A histidine projecting from a loop, the first of an adjacent pair, marks this site on Competence protein J (ComJ) from Paenibacillus. A 76-residue helical minibinder meets the site with its first and third helices. Every structure here is modelled, and each verdict on binding comes from computation rather than measurement.

Target: MQHTKMTQEVDLTISHHQIQVRSRDFDEDLCQWGETNIKQGVVIHPGYLTFDPIPDDAFGAWVKLALKEAFIEDPNAQRRMVVPFDVLDPGKLELLSVMSHAAIELPLQAGRYALYFEICEDEEVYYRLTFVHEGERVLARYLMDDEWGGQAGEALTLGYC

Starting binder: QKLTAEELAEIFKEFEIEYKYKLANMTEEDVDEVFKEIEKIIDKLDSDDTYKKELKAEFKYSLQALWKKAKEKKER

All replacements are made in the binder's running best, initially the starting sequence.

## Design 1

Y51E+S62G replaces binder Tyr51, which grazes target Met99 and His101, and Ser62, which rests on target His16 and Gln18. Predicted affinity is essentially unchanged, and neither replacement is kept. Glu51 finds no steady partner, while Gly62 only brushes its neighbours. The binder's Glu58 backbone gains a hydrogen bond to target Gln18, perhaps offset by the loss of binder Tyr19's bond to target His16.

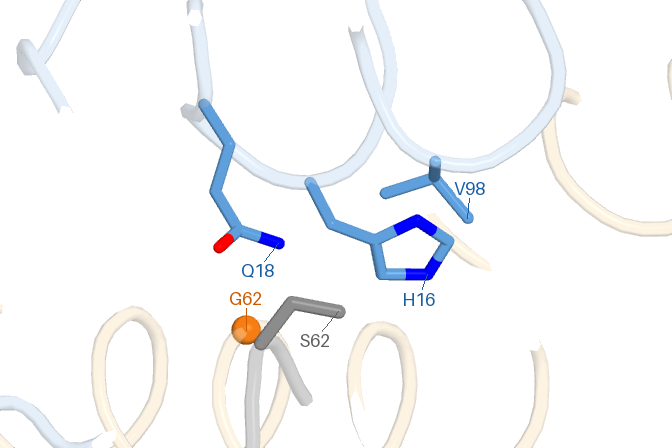
S62G near target His16, Gln18 and Val98, with the old side chain gray, the new one orange and target residues blue. Throughout, dashed lines are the polar contacts of just the one model drawn; only those that persist from model to model count as bonds in the text.

## Design 2

A65N+L66P changes binder Ala65, lying against target Trp33, and Leu66, against target His16 and His17. Predicted affinity decreases. The complex cannot be modelled confidently, so the new contacts are unknown. Proline may disrupt the third helix, though the asparagine could also contribute.

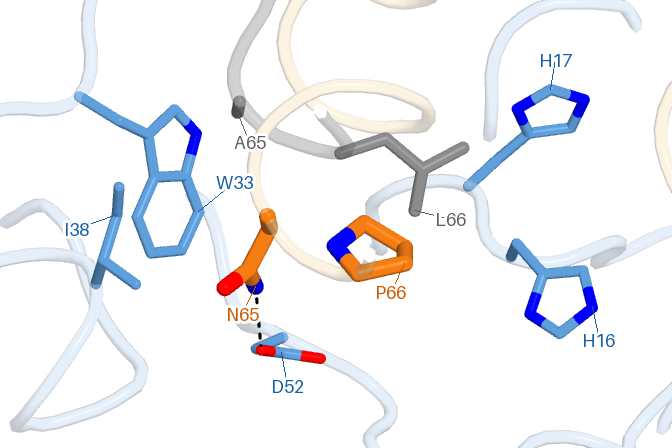
A65N+L66P with target His16, His17, Trp33, Ile38 and Asp52.

## Design 3

In K13E+Y19F+E54V, binder Lys13 starts on target Phe59, Tyr19 hydrogen-bonds to target His16, and Glu54 pairs with target Arg22 beside Phe26. The result is a decrease in predicted affinity. Glu13 and Val54 keep their aromatic neighbours, but the salt bridge and the tyrosine's hydrogen bond vanish. Either polar loss could matter.

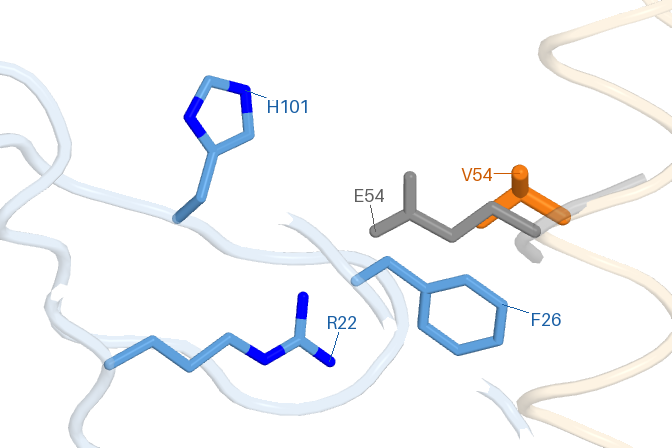
E54V with target Arg22, Phe26 and His101.

## Design 4

L55A+S62D alters binder Leu55, which covers target Val98 and Met99, and Ser62, beside target His16 and Gln18. Predicted affinity decreases. Ala55 hardly reaches the hydrophobic pair, Asp62 makes only glancing contact, and the first helix loses its hydrogen bonds to target Ser15 and His16. Lost packing and a charge in tight quarters are both plausible causes.

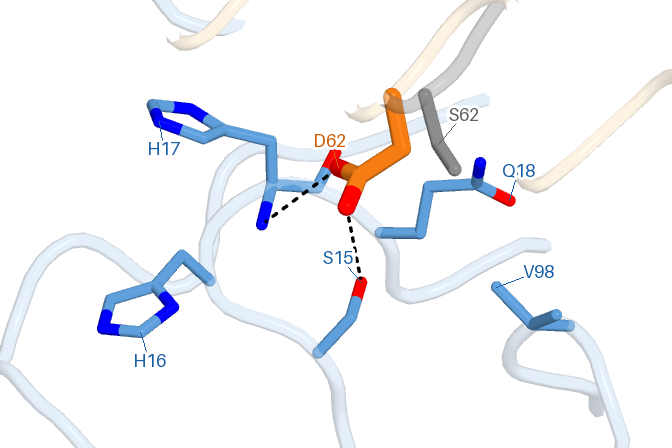
S62D with target Ser15, His16, His17, Gln18 and Val98.

## Design 5

S62G+K68R again removes the binder serine next to target His16 and Gln18, and replaces Lys68, which bonds to the target's Trp33 backbone and leans on its Ile38. Predicted affinity increases, making this the running best. Arg68 preserves the lysine's contacts. As in design 1, the binder's Glu58 backbone bonds to target Gln18, suggesting that glycine lets the helix settle closer. Glycine brought no gain alongside Y51E, so the credit cannot be divided.

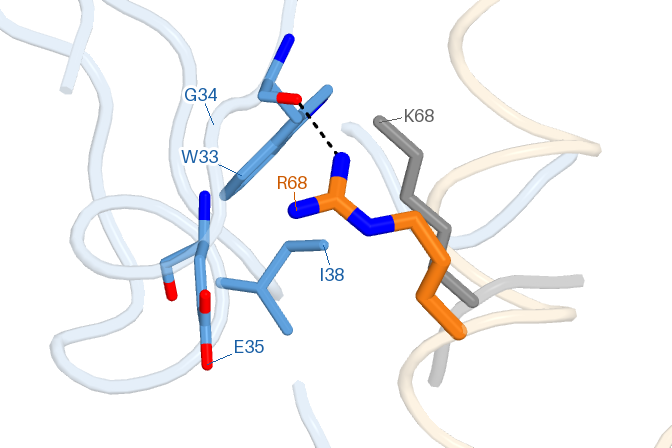
K68R with target Trp33, Gly34, Glu35 and Ile38.

## Design 6

E16I+E58Y replaces binder Glu16, which bonds to the target's His16 backbone and touches its Phe59, and Glu58, whose side chain lies on target Val98. Predicted affinity holds steady, and the running best stands. Tyr58 spreads across target Phe26, Cys31 and Leu96 and hydrogen-bonds to Gln20, Arg22 and Tyr48. Binder Ile16 cannot make the glutamate's hydrogen bond, so a gain and a loss may cancel.

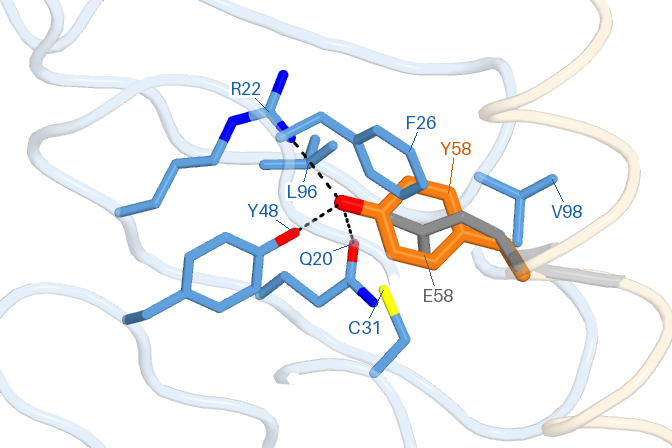
E58Y with target Gln20, Arg22, Phe26, Cys31, Tyr48, Leu96 and Val98.

## Design 7

A9G+E16P+K20H acts on the first helix, where Ala9 skims target Met99, Glu16 holds the target's His16 backbone, and Lys20 meets target Asp56. Here predicted affinity decreases. Neither Pro16 nor His20 keeps a steady contact, and both glycine and proline probably destabilize the helix.

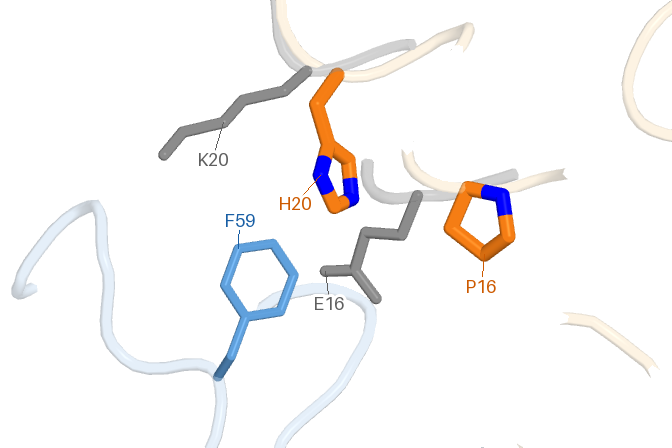
E16P+K20H near target Phe59, with the old binder laid onto the new pose.

## Design 8

K53L+E58A+L66V changes binder Lys53, faintly touching target Glu28; Glu58, on target Val98; and Leu66, on the target's histidine pair. Predicted affinity stays level, so nothing carries forward. Leu53 grazes target Phe26, and Val66 retains only target His17. Ala58 keeps both the Val98 contact and the backbone bond to target Gln18, suggesting that the glutamate's charge adds little.

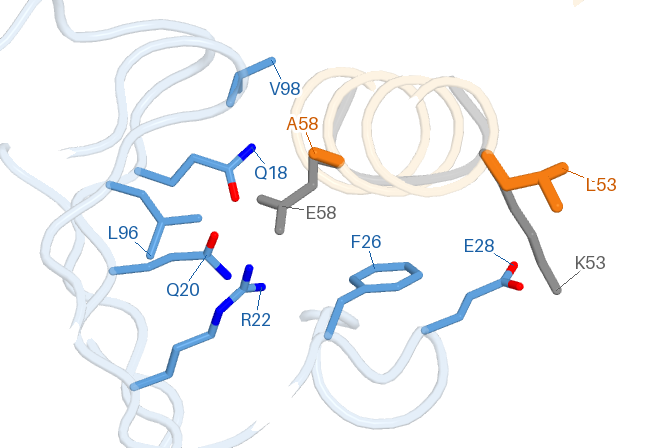
E58A+K53L with target Gln18, Gln20, Arg22, Phe26, Glu28, Leu96 and Val98.

## Design 9

A9Q+F12R replaces binder Ala9, at the edge of target Met99, and Phe12, seated on target Val98 and Met99. A decrease in predicted affinity follows. Gln9 has no lasting contact, and Arg12 turns toward target Thr13 and Phe59. The hydrophobic patch probably suits a ring better than a charged chain.

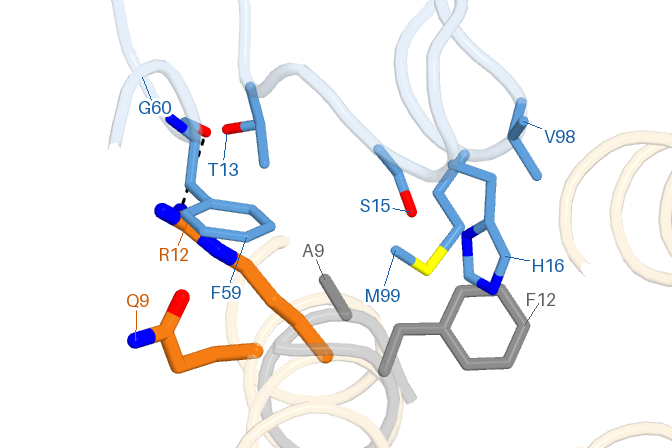
F12R+A9Q with target Thr13, Ser15, His16, Phe59, Val98 and Met99.

## Design 10

E58H alone replaces the binder glutamate that touches target Val98 and bonds through its backbone to target Gln18. Predicted affinity increases, and His58 joins the running best. It keeps both interactions and adds packing against target Gln20, Phe26 and Cys31. A compact polar ring seems to fill this partly polar hollow better than glutamate or alanine. Tyrosine also reached into it, but was tried only with E16I.

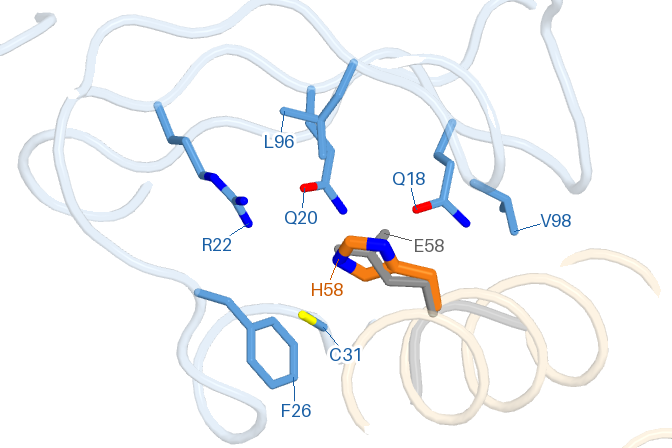
E58H with target Gln18, Gln20, Arg22, Phe26, Cys31, Leu96 and Val98.

## Design 11

A57V+Y61K+L66Y changes binder Ala57, against target Phe26 and Glu28; Tyr61, bonded to target Glu28 and lying over Cys31 and Gln32; and Leu66, on the target histidines. Predicted affinity decreases sharply. Val57 keeps the alanine's neighbours, but Lys61 holds only target Gln32, and Tyr66 bonds to target His17 while leaving His16. Losing the broad ring at 61 is a likely cost, though crowding at 57 or 66 could add to it.

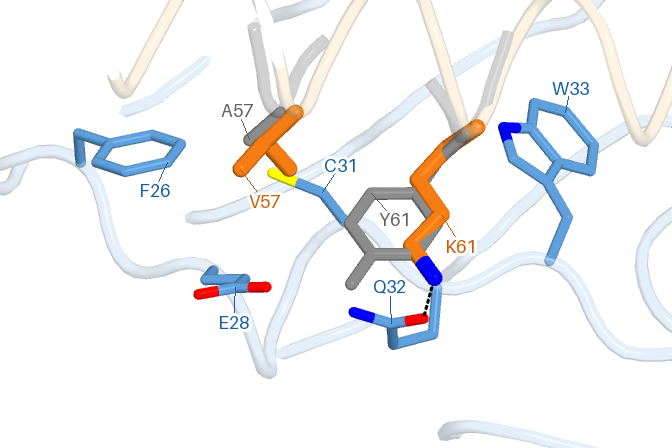
Y61K+A57V with target Phe26, Glu28, Cys31, Gln32 and Trp33.

## Design 12

E54F removes the binder glutamate that forms a salt bridge with target Arg22 and touches Phe26. The decrease in predicted affinity is large. Phe54 contacts target Phe26 and Leu96, but the bridge is gone and binder Tyr61 loses its hold on target Glu28. As design 3 also hints, hydrophobic packing appears a poor substitute for this charge pair.

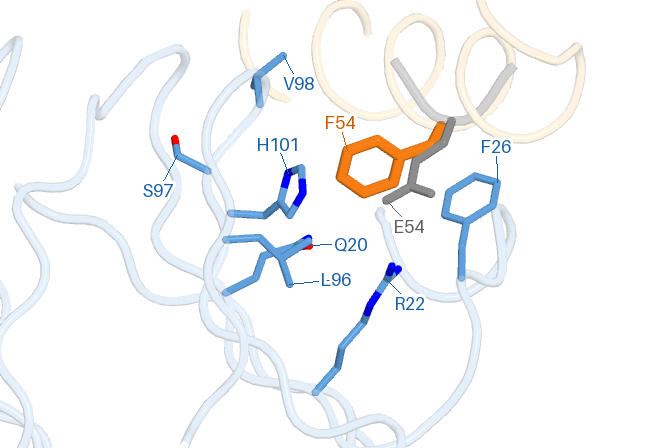
E54F with target Gln20, Arg22, Phe26, Leu96, Val98 and His101.

## Design 13

F59T+L66Q replaces binder Phe59, now resting on target His16, and Leu66, on target His16 and His17. Predicted affinity increases, and both are carried forward. Thr59 and Gln66 keep the same partners, while binder Glu16 packs against target Ser15 and binder Tyr51 bonds to target His101. Polar side chains may suit the histidine loop better, although neither replacement is tested alone.

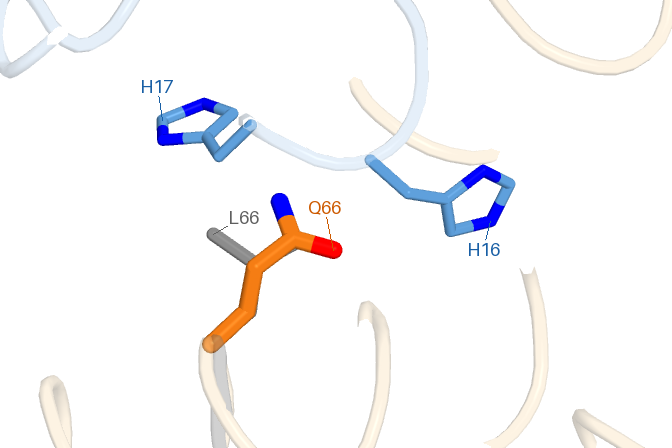
L66Q with target His16 and His17.

## Design 14

L8F+I17K+K36S changes binder Leu8, on target Met99; Ile17, on target Phe59; and Lys36, away from the interface in the second helix. With these, predicted affinity increases, giving a new running best. Phe8 and Lys17 keep their predecessors' partners, and Ser36 makes no steady contact. Binder Lys20 regains a bond to the target's Asp56 backbone, while Tyr51 loses its bond to target His101. An aromatic ring may suit methionine, but the contacts do not clearly explain the gain.

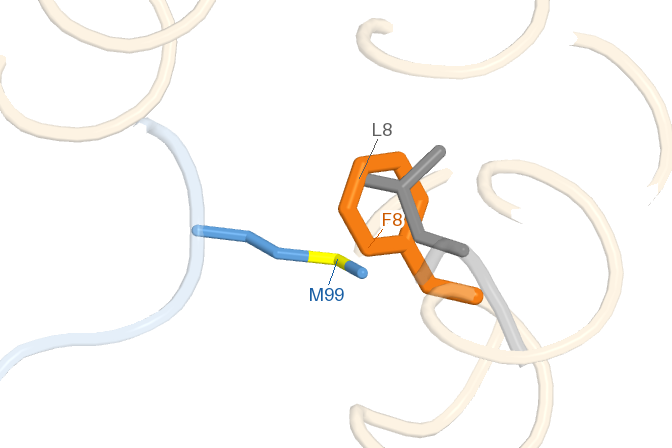
L8F with target Met99.

## Design 15

F12M+A57V+G62A replaces binder Phe12, spanning target His16, Val98 and Met99; Ala57, beside target Phe26 and Glu28; and Gly62, just skimming the target's histidine loop. Predicted affinity decreases. Met12 retains only target Met99, Val57 keeps its neighbours, and Ala62 presses on target His16 and Gln18. Binder Glu16 loses its bond to target Ser15. The missing ring or the added bulk could be responsible.

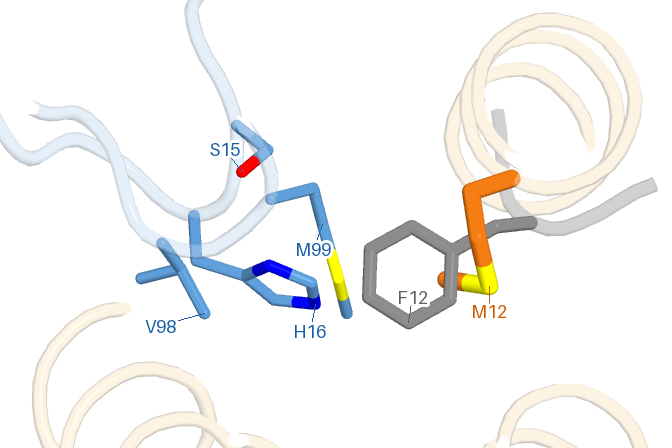
F12M with target Ser15, His16, Val98 and Met99.

## Design 16

I38V+D49E alters binder Ile38, in marginal contact with target His16, and Asp49, which has no steady partner. Predicted affinity is about the same, and the running best is retained. Neither new residue engages the target, as might be expected of conservative replacements at the periphery.

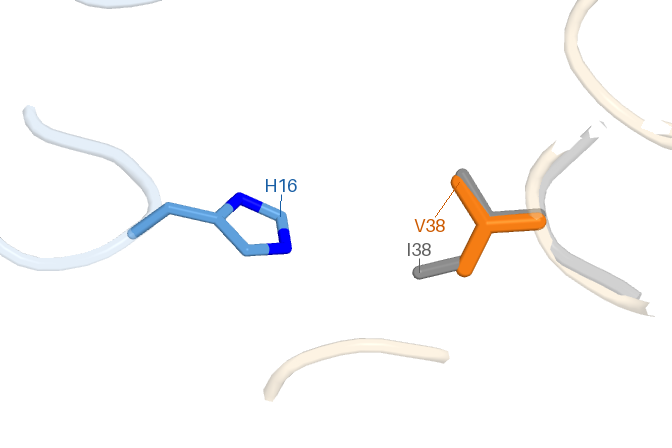
I38V near target His16.

## What the target favors

The best overall is design 14, carrying L8F+I17K+K36S+E58H+F59T+S62G+L66Q+K68R. Its interface is confidently modelled, and its predicted affinity is far above that of the starting binder.

Final binder: QKLTAEEFAEIFKEFEKEYKYKLANMTEEDVDEVFSEIEKIIDKLDSDDTYKKELKAHTKYGLQAQWRKAKEKKER

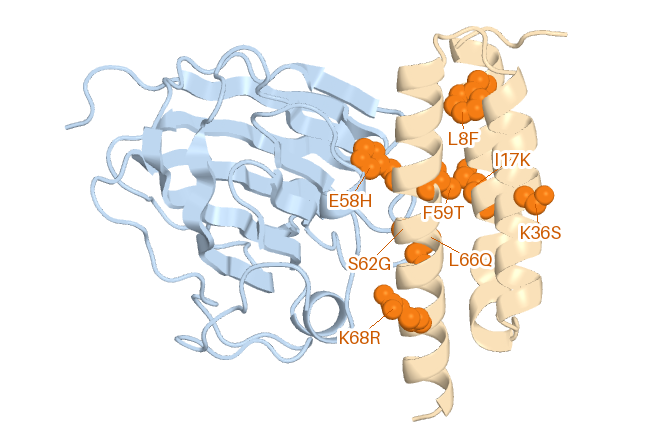
The final complex, with the target pale blue, the binder pale orange and side chains that differ from the start as orange spheres.

The clearest preferences in the predictions, each from a single replacement, are for binder Glu54 opposite target Arg22 and binder His58 in the hollow formed by target Gln20, Phe26, Cys31 and Val98.

Evidence from combined replacements is less certain. It favors hydrophobic binder residues at 8, 12 and 55 over the target's Val98 and Met99, with rings at 8 and 12, and binder Tyr61 across target Glu28, Cys31 and Gln32. Around the target's histidine loop, the predictions favor polar binder residues at 16, 59 and 66, with glycine at 62. Binder Arg68 suits the target's Trp33 backbone.

The predictions argue against hydrophobic replacements at binder position 54, proline in the contacting helices, removal of the rings at 12 or 61 and, more tentatively, added bulk at 57 or 62.